# Editing a nanobody against UPF0235 protein D5R99_09270

The site on this Methanomicrobiales protein posed a mixed chemical problem: nonpolar side chains lay among aspartates and glycine-containing loops. Covering such a surface means displacing water without leaving charges or backbone groups unpartnered.

Target sequence: MPSFKDAISQTADGIEIAVEVIPGSRMQKFPTGYNAWRNTIGISVTAPPAGGRANAMVISLVADVLGIPRSMVRIVSGHQARRKTIGITGTDLDDVLPLLGFAPDNSDIT

Starting nanobody: QWQLVESGGGLVQAGGSLRLSCTASGREFGSYAMGWYRQTAGNEREWVAFILNTGRTNYADSVKGRFTISRDNAKNTVYLQMNSLKPEDTAVYYCARWEFRKKIKRIKRYWGQGTPVTVSS

The two are predicted to dock like this:
Amino acid sequence: MPSFKDAISQTADGIEIAVEVIPGSRMQKFPTGYNAWRNTIGISVTAPPAGGRANAMVISLVADVLGIPRSMVRIVSGHQARRKTIGITGTDLDDVLPLLGFAPDNSDIT
Amino acid sequence: QWQLVESGGGLVQAGGSLRLSCTASGREFGSYAMGWYRQTAGNEREWVAFILNTGRTNYADSVKGRFTISRDNAKNTVYLQMNSLKPEDTAVYYCARWEFRKKIKRIKRYWGQGTPVTVSS
């Protein structure tokens, strides 16, 4: 069964998150849920869907939620699309999942 | 230097309640996230609950409806109210905190020393 963990992958220096942007929302919110059909985590921004303003808001919102500088967050792909891949350095999967409000993986490395 | 100090563990009969506290000393509280894990003899560490700096909470399925996590930022303290306790809840309970460390540019997870909870049948 698909789960939100399928939208997040570990990289050599961080993680990547598959997101779907809900543009023109009344409020900024991340995460807004998991779409199992698209395998994406929702993110709401107030900017229109096109152009750099939506991307800048996505980067700022993700950084704010994680409590990290914006420079550690980037758009990896989908700059002009609603479905984007967000790259985050300086973390790994086990440390980021609780910060996003998801149950962490209990496979422990002591 | 900063520490997490748990308290409130002990021996309680099944069906009873305990309230665990975790106080962060020497630092601002409420920056990121805090939570509770538990570990039984047999080596599995199990996530129990967490609370984000936004106030959003989440719980393991095994404790939903029985446990409530809350925070008091003025006291630098997170609480775990454990009601309707079962023998299966017997474990050492560890407080955890997630913090961004600017010096190393990483999110790090910090642990307390643990507070034992025993639920007798």
């Amino acid at each position: 069964m698909p789960s939100f963990k399928d939208a997040i992958s570990q990289t050599a220096d961080g993680i990547e998150i598959a997101v779907e942007v809900i543009p023109g929302s009344r409020m900024q919110k991340f995460p807004t849920g998991y779409n199992a059909w698209r395998n994406t985590i929702g993110i709401s921004v107030t900017a229109p869907p096109a152009g750099g303003r939506a991307n800048a808001m996505v980067i700022s919102l993700v950084a704010d939620v994680l409590g990290i500088p914006r420079s550690m967050v980037r758009i990896v792909s989908g700059h002009q699309a609603r479905r984007k891949t967000i790259g985050i350095t300086g973390t790994d999967l086990d440390d980021v999942l609780p910060l996003l409000g998801f149950a962490p993986d209990n496979s422990d490395i002591t | 230097q900063w520490q997490l100090v748990e308290s409130g563990g002990g021996l309680v009969q099944a069906g009873g309640s305990l309230r665990l506290s975790c106080t962060a000393s020497g630092r601002e509280f409420g920056s990121y996230a805090m939570g509770w894990y538990r570990q039984t003899a047999g080596n599995e560490r199990e996530w129990v609950a967490f609370i984000l700096n936004t106030g959003r909470t989440n719980y393991a399925d095994s404790v939903k409806g029985r446990f409530t996590i809350s925070r008091d930022n003025a006291k630098n303290t997170v609480y775990l109210q454990m009601n309707s306790l079962k023998p299966e809840d017997t474990a050492v309970y560890y407080c955890a905190r997630w913090e961004f460390r600017k010096k190393i540019k990483r999110i790090k997870r910090y642990w307390g020393q643990g507070t034992p909870v025993t639920v007798s049948s």

All structures and outcomes were computed, and none was checked by experiment. Numbering is sequential along each chain and follows no antibody scheme. Each mutant was built from, and compared with, the incumbent, the best design so far.

## Lys105 to Thr and Arg106 to His

The first mutant replaced two basic residues in the binder's CDR3. Neither had assignable contacts, because the starting design could not be placed reliably on the target. The pair ranked lower and was dropped. Placement remained uncertain, and neither edit could be singled out.

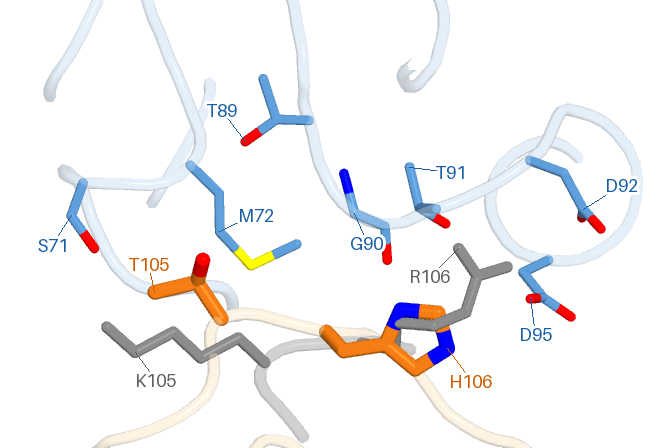
Lys105 to Thr and Arg106 to His (old side chains gray, new orange), with target Ser71, Met72, Gly90, Asp92 and Asp95 in blue. Each close-up shows one of several predicted models, with close polar atoms joined by dashes; the text counts only contacts that most of the models share.

## Trp98 to Pro

Binder Trp98, in CDR3 and also without defined partners, became proline. Predicted affinity fell. No dependable pose emerged, though proline may have restricted the loop's backbone unfavorably.

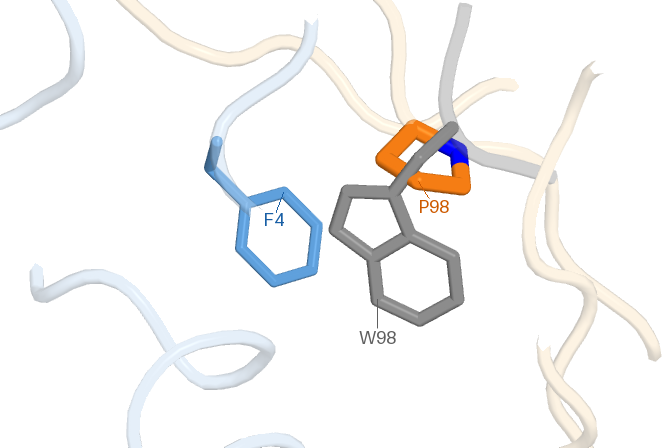
Trp98 to Pro, with the old binder laid onto the new pose and target Phe4 drawn.

## Asn58 to Tyr

In CDR2, binder Asn58 had no established contacts when it was changed to tyrosine. The ranking was essentially unchanged, and the incumbent stayed. The ring rested against target Gly101, a contact that apparently added too little to matter.

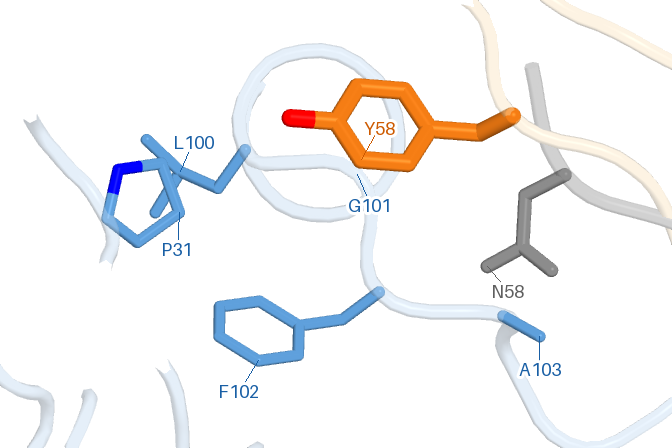
Asn58 to Tyr, with target Pro31, Leu100, Gly101, Phe102 and Ala103.

## Arg56 to Ile

Binder Arg56, another CDR2 residue with no known partner, gave way to nonpolar isoleucine. The edit was predicted to be harmless, but it was not kept. The binding geometry was still unresolved.

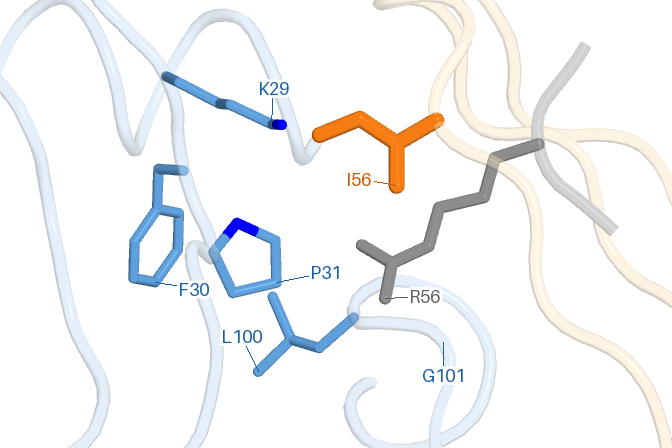
Arg56 to Ile, with target Lys29, Phe30, Pro31, Leu100 and Gly101.

## Ile107 to Leu

Binder Ile107 in CDR3, likewise unplaced, became its isomer leucine. The mutant ranked higher and became the incumbent. A credible pose appeared, with Leu107 against target Ile68 and Thr91 and a main-chain hydrogen bond to the backbone of target Gly90. Moving the side-chain branch one carbon outward may have let the loop fit more closely.

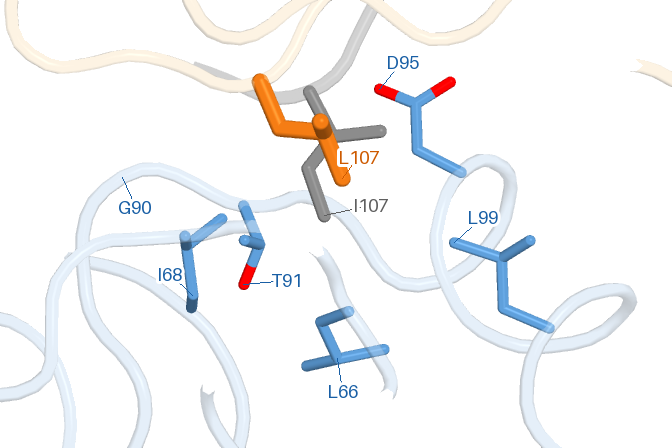
Ile107 to Leu, with target Leu66, Ile68, Gly90, Thr91 and Leu99.

## Asn58 to Asp and Lys105 to Ile

This mutant made binder Asn58 acidic and Lys105 nonpolar. Asn58 had lain against target Gly101 and Phe102, hydrogen bonding to their backbone, while Lys105 had only grazed target Met72 and Gly90. Predicted affinity fell sharply, and the pose became unreliable. Aspartate lacks asparagine's hydrogen-bond donor, and both edits made the binder less positive against an acidic site, but their effects were not separated.

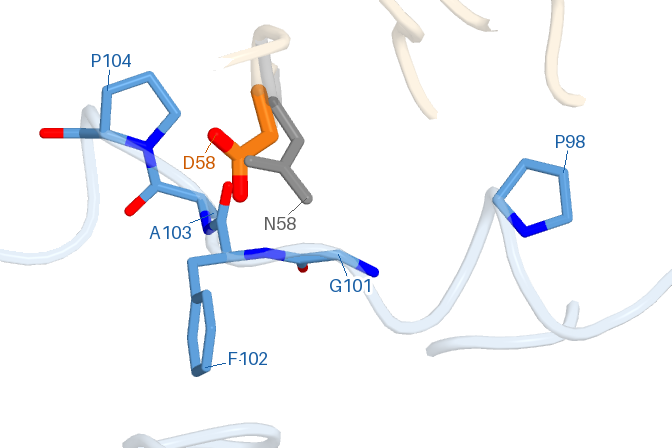
Asn58 to Asp, laid onto the earlier pose, with target Pro98, Gly101, Phe102, Ala103 and Pro104.

## Ala33 to Met and Phe100 to Val

Binder Ala33 in CDR1, which brushed target Leu99, grew to methionine. Binder Phe100 in CDR3, which covered target Ile68, Pro69 and Met72, shrank to valine. Together the edits were expected to hurt, and no trustworthy pose remained. Valine may have been too short for that nonpolar patch, or methionine too bulky for its position.

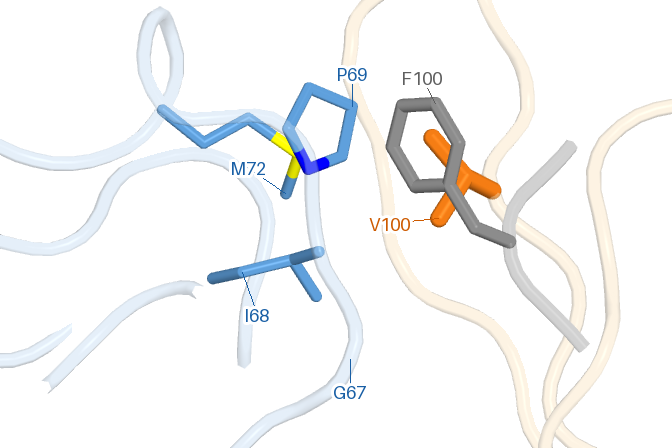
Phe100 to Val, with target Gly67, Ile68, Pro69 and Met72.

## Arg109 to Phe

Phenylalanine replaced binder Arg109, a CDR3 residue that formed a salt bridge with target Asp95 and a hydrogen bond to the backbone of target Asp94. The mutant ranked far lower and lost its defined placement. The likely cause was an uncharged ring unable to take over arginine's polar interactions.

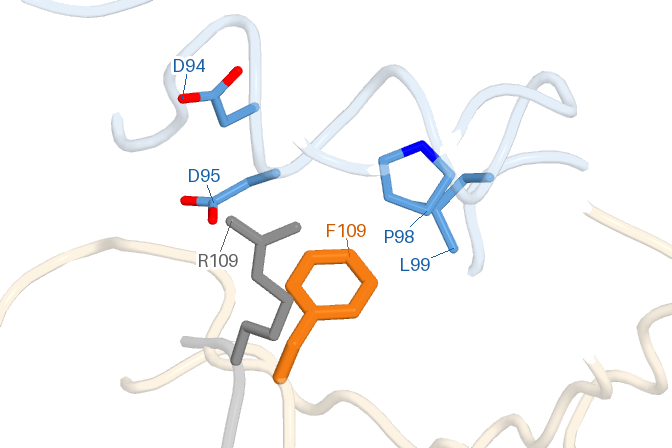
Arg109 to Phe, with target Asp94, Asp95, Pro98 and Leu99.

## Arg109 to Thr

The same arginine, still engaging target Asp94 and Asp95 in the incumbent, became threonine. This was predicted to be harmful, and the pose was again uncertain. Threonine is polar, but it carries no charge and probably lacked the reach.

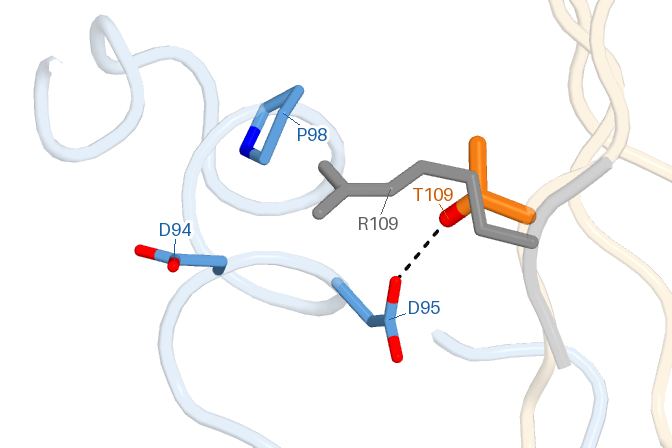
Arg109 to Thr, with target Asp94, Asp95 and Pro98.

## Arg56 to Asp

Binder Arg56, by now in marginal contact with target Gln28 and Phe30, had its charge reversed. Predicted affinity rose, and Asp56 joined Leu107 in the incumbent. The binder shifted, bringing Asp56 against target Phe102. No salt bridge explained the gain, which may instead have come from the altered seating.

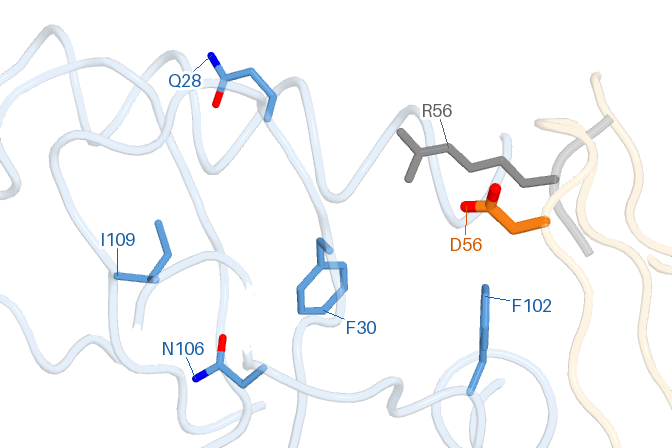
Arg56 to Asp, with target Gln28, Phe30, Phe102, Asn106 and Ile109.

## Arg109 to Lys

Binder Arg109, which lay against target Asp95, paired with its charge and bonded to the Asp94 backbone, became lysine. The mutant ranked lower. Lysine formed a salt bridge with target Asp108 instead. Binder Trp47 gained contact with target Gly101, while binder Asn58 lost its hydrogen bond to that residue. Charge alone seemed insufficient, perhaps because arginine's broad guanidinium group can engage several acceptors at once.

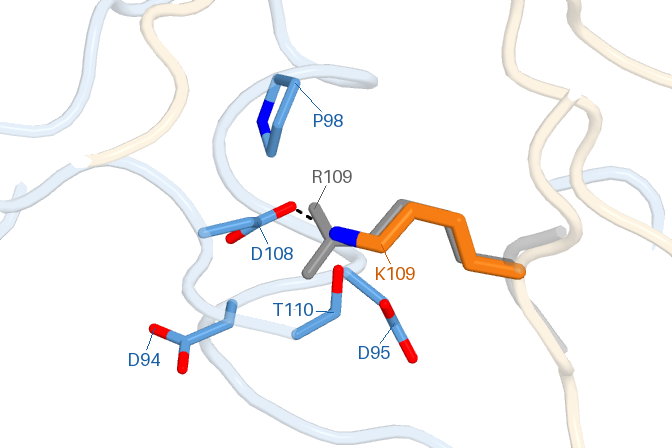
Arg109 to Lys, with target Asp94, Asp95, Pro98, Asp108 and Thr110.

## Leu107 to Asn

Binder Leu107, seated on target Ile68 and Thr91 and backbone-bonded to Gly90, became asparagine. Predicted affinity dropped steeply, leaving no credible pose. Asparagine is similar in size and offers the same backbone groups, so the loss suggested a need for a nonpolar side chain here.

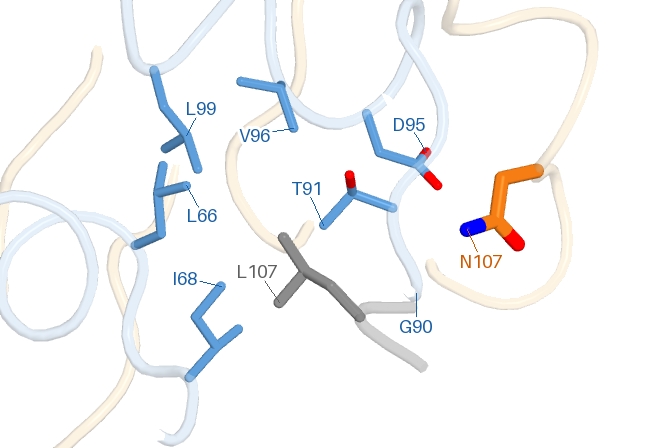
Leu107 to Asn, laid onto the earlier pose, with target Leu66, Ile68, Gly90, Thr91 and Leu99.

## Arg109 to Pro

Proline was put in place of binder Arg109, the partner of target Asp94 and Asp95. The edit was expected to hurt badly, and the binder could no longer be placed with confidence. Proline removed the charge and hydrogen-bond donors, and may also have distorted CDR3.

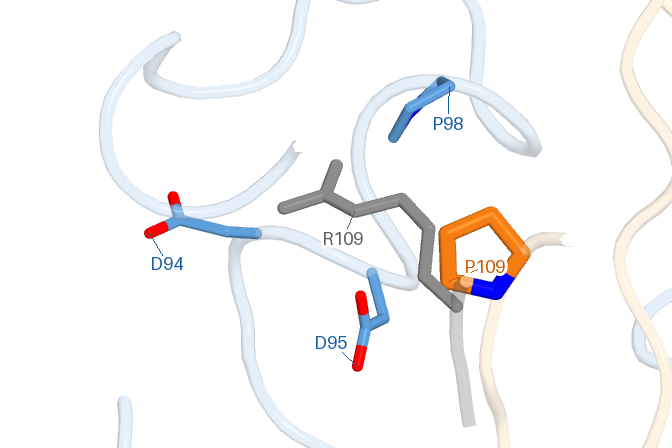
Arg109 to Pro, with target Asp94, Asp95 and Pro98.

## Ser31 to His and Trp98 to Leu

Binder Ser31 in CDR1, which skimmed target Gly67, became histidine, and binder Trp98 became leucine. The tryptophan had contacted target Asp95, Pro98 and Leu99 and hydrogen bonded to the Asp95 backbone. The mutant ranked far higher, and both edits entered the incumbent.

His31 had no consistent target contact, while Leu98 lay against target Asp95 and Leu99. The pose moved: binder Trp47 reached target Pro98 and Gly101, binder Asn58 switched its hydrogen bond from the backbone of target Gly101 to that of Pro98, and binder Leu107 left target Ile68. The smaller leucine plausibly allowed this reseating, though neither edit was tested alone.

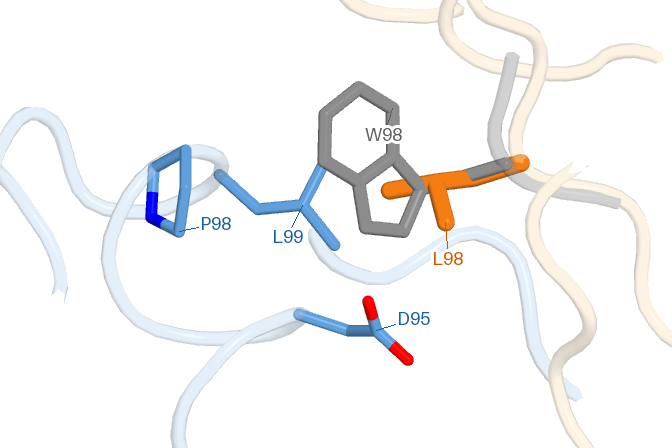
Trp98 to Leu, with target Asp95, Pro98 and Leu99.

## Phe29 to Val and Ala33 to His

In CDR1, binder Phe29, which had no lasting target contact, became valine, and Ala33, just touching target Leu99, became histidine. Predicted affinity fell. Val29 found no steady partner, and His33 made fuller contact with target Leu99, so the contacts did not explain the loss. Either edit might have disturbed the loop's own packing.

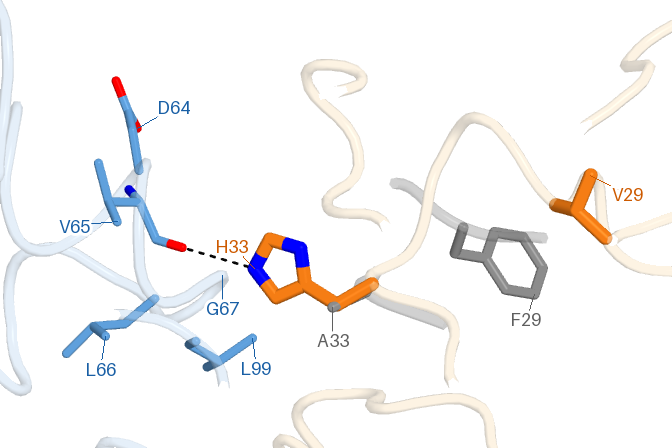
Ala33 to His and Phe29 to Val, with target Asp64, Val65, Leu66, Gly67 and Leu99.

## Asn53 to Ile

Binder Asn53 in CDR2, in glancing contact with target Asp64, Val65 and Gly67, became isoleucine. The edit was predicted to be neutral and was not retained. Ile53 only brushed target Gly67, consistent with a peripheral position.

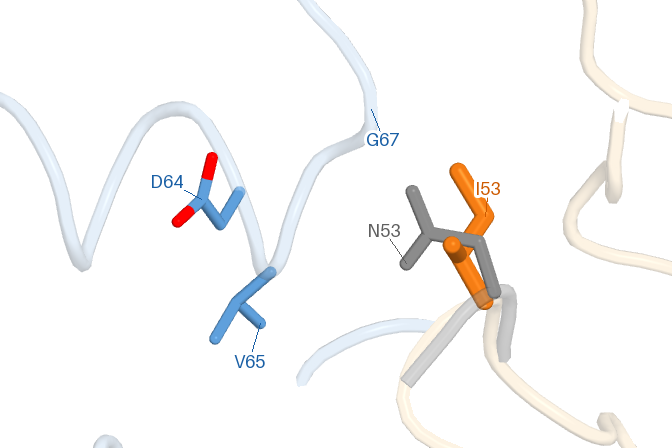
Asn53 to Ile, with target Asp64, Val65 and Gly67.

## The final design and what the target wants

The best design carried Ser31 to His, Arg56 to Asp, Trp98 to Leu and Ile107 to Leu. It ranked far above the start and had a confidently predicted interface.

Final sequence: QWQLVESGGGLVQAGGSLRLSCTASGREFGHYAMGWYRQTAGNEREWVAFILNTGDTNYADSVKGRFTISRDNAKNTVYLQMNSLKPEDTAVYYCARLEFRKKIKRLKRYWGQGTPVTVSS

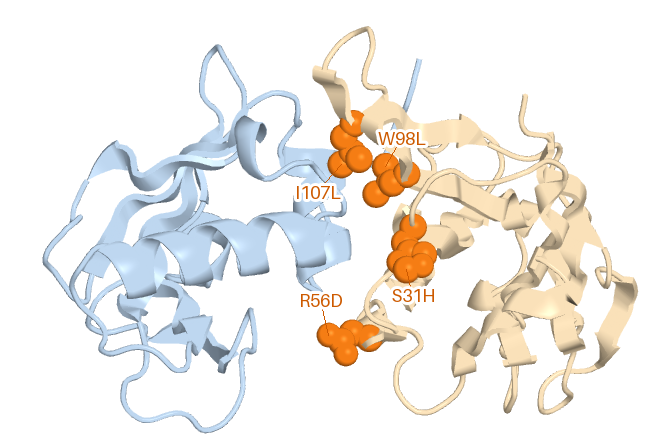
The final complex, with the target pale blue, the binder pale orange and side chains that differ from the start as orange spheres.

The predictions favored nonpolar cover for the target's hydrophobic patches. Binder Phe50, Leu52 and Leu98 gathered around target Leu99, binder Phe100 covered target Ile68, Pro69 and Met72, and framework Trp47 spanned target Pro98 and Gly101 through Pro104. At binder position 107, beside target Gly90 and Thr91, leucine was preferred to isoleucine or asparagine.

They also favored specific polar partners. Arginine at binder position 109, paired with target Asp95, outranked every replacement tried, even lysine. Binder Arg106 formed a salt bridge with target Asp92, and binder Asn58 hydrogen bonded to the backbone of target Pro98 and Leu99, although no single edit showed either to be necessary. Aspartate was preferred to arginine at binder position 56.

In the binder, the predictions argued against replacing Arg109, making position 107 polar, or putting proline at 98 or 109. Paired edits more tentatively discouraged enlarging Ala33, shrinking Phe100, making position 58 acidic, or keeping bulky tryptophan at 98.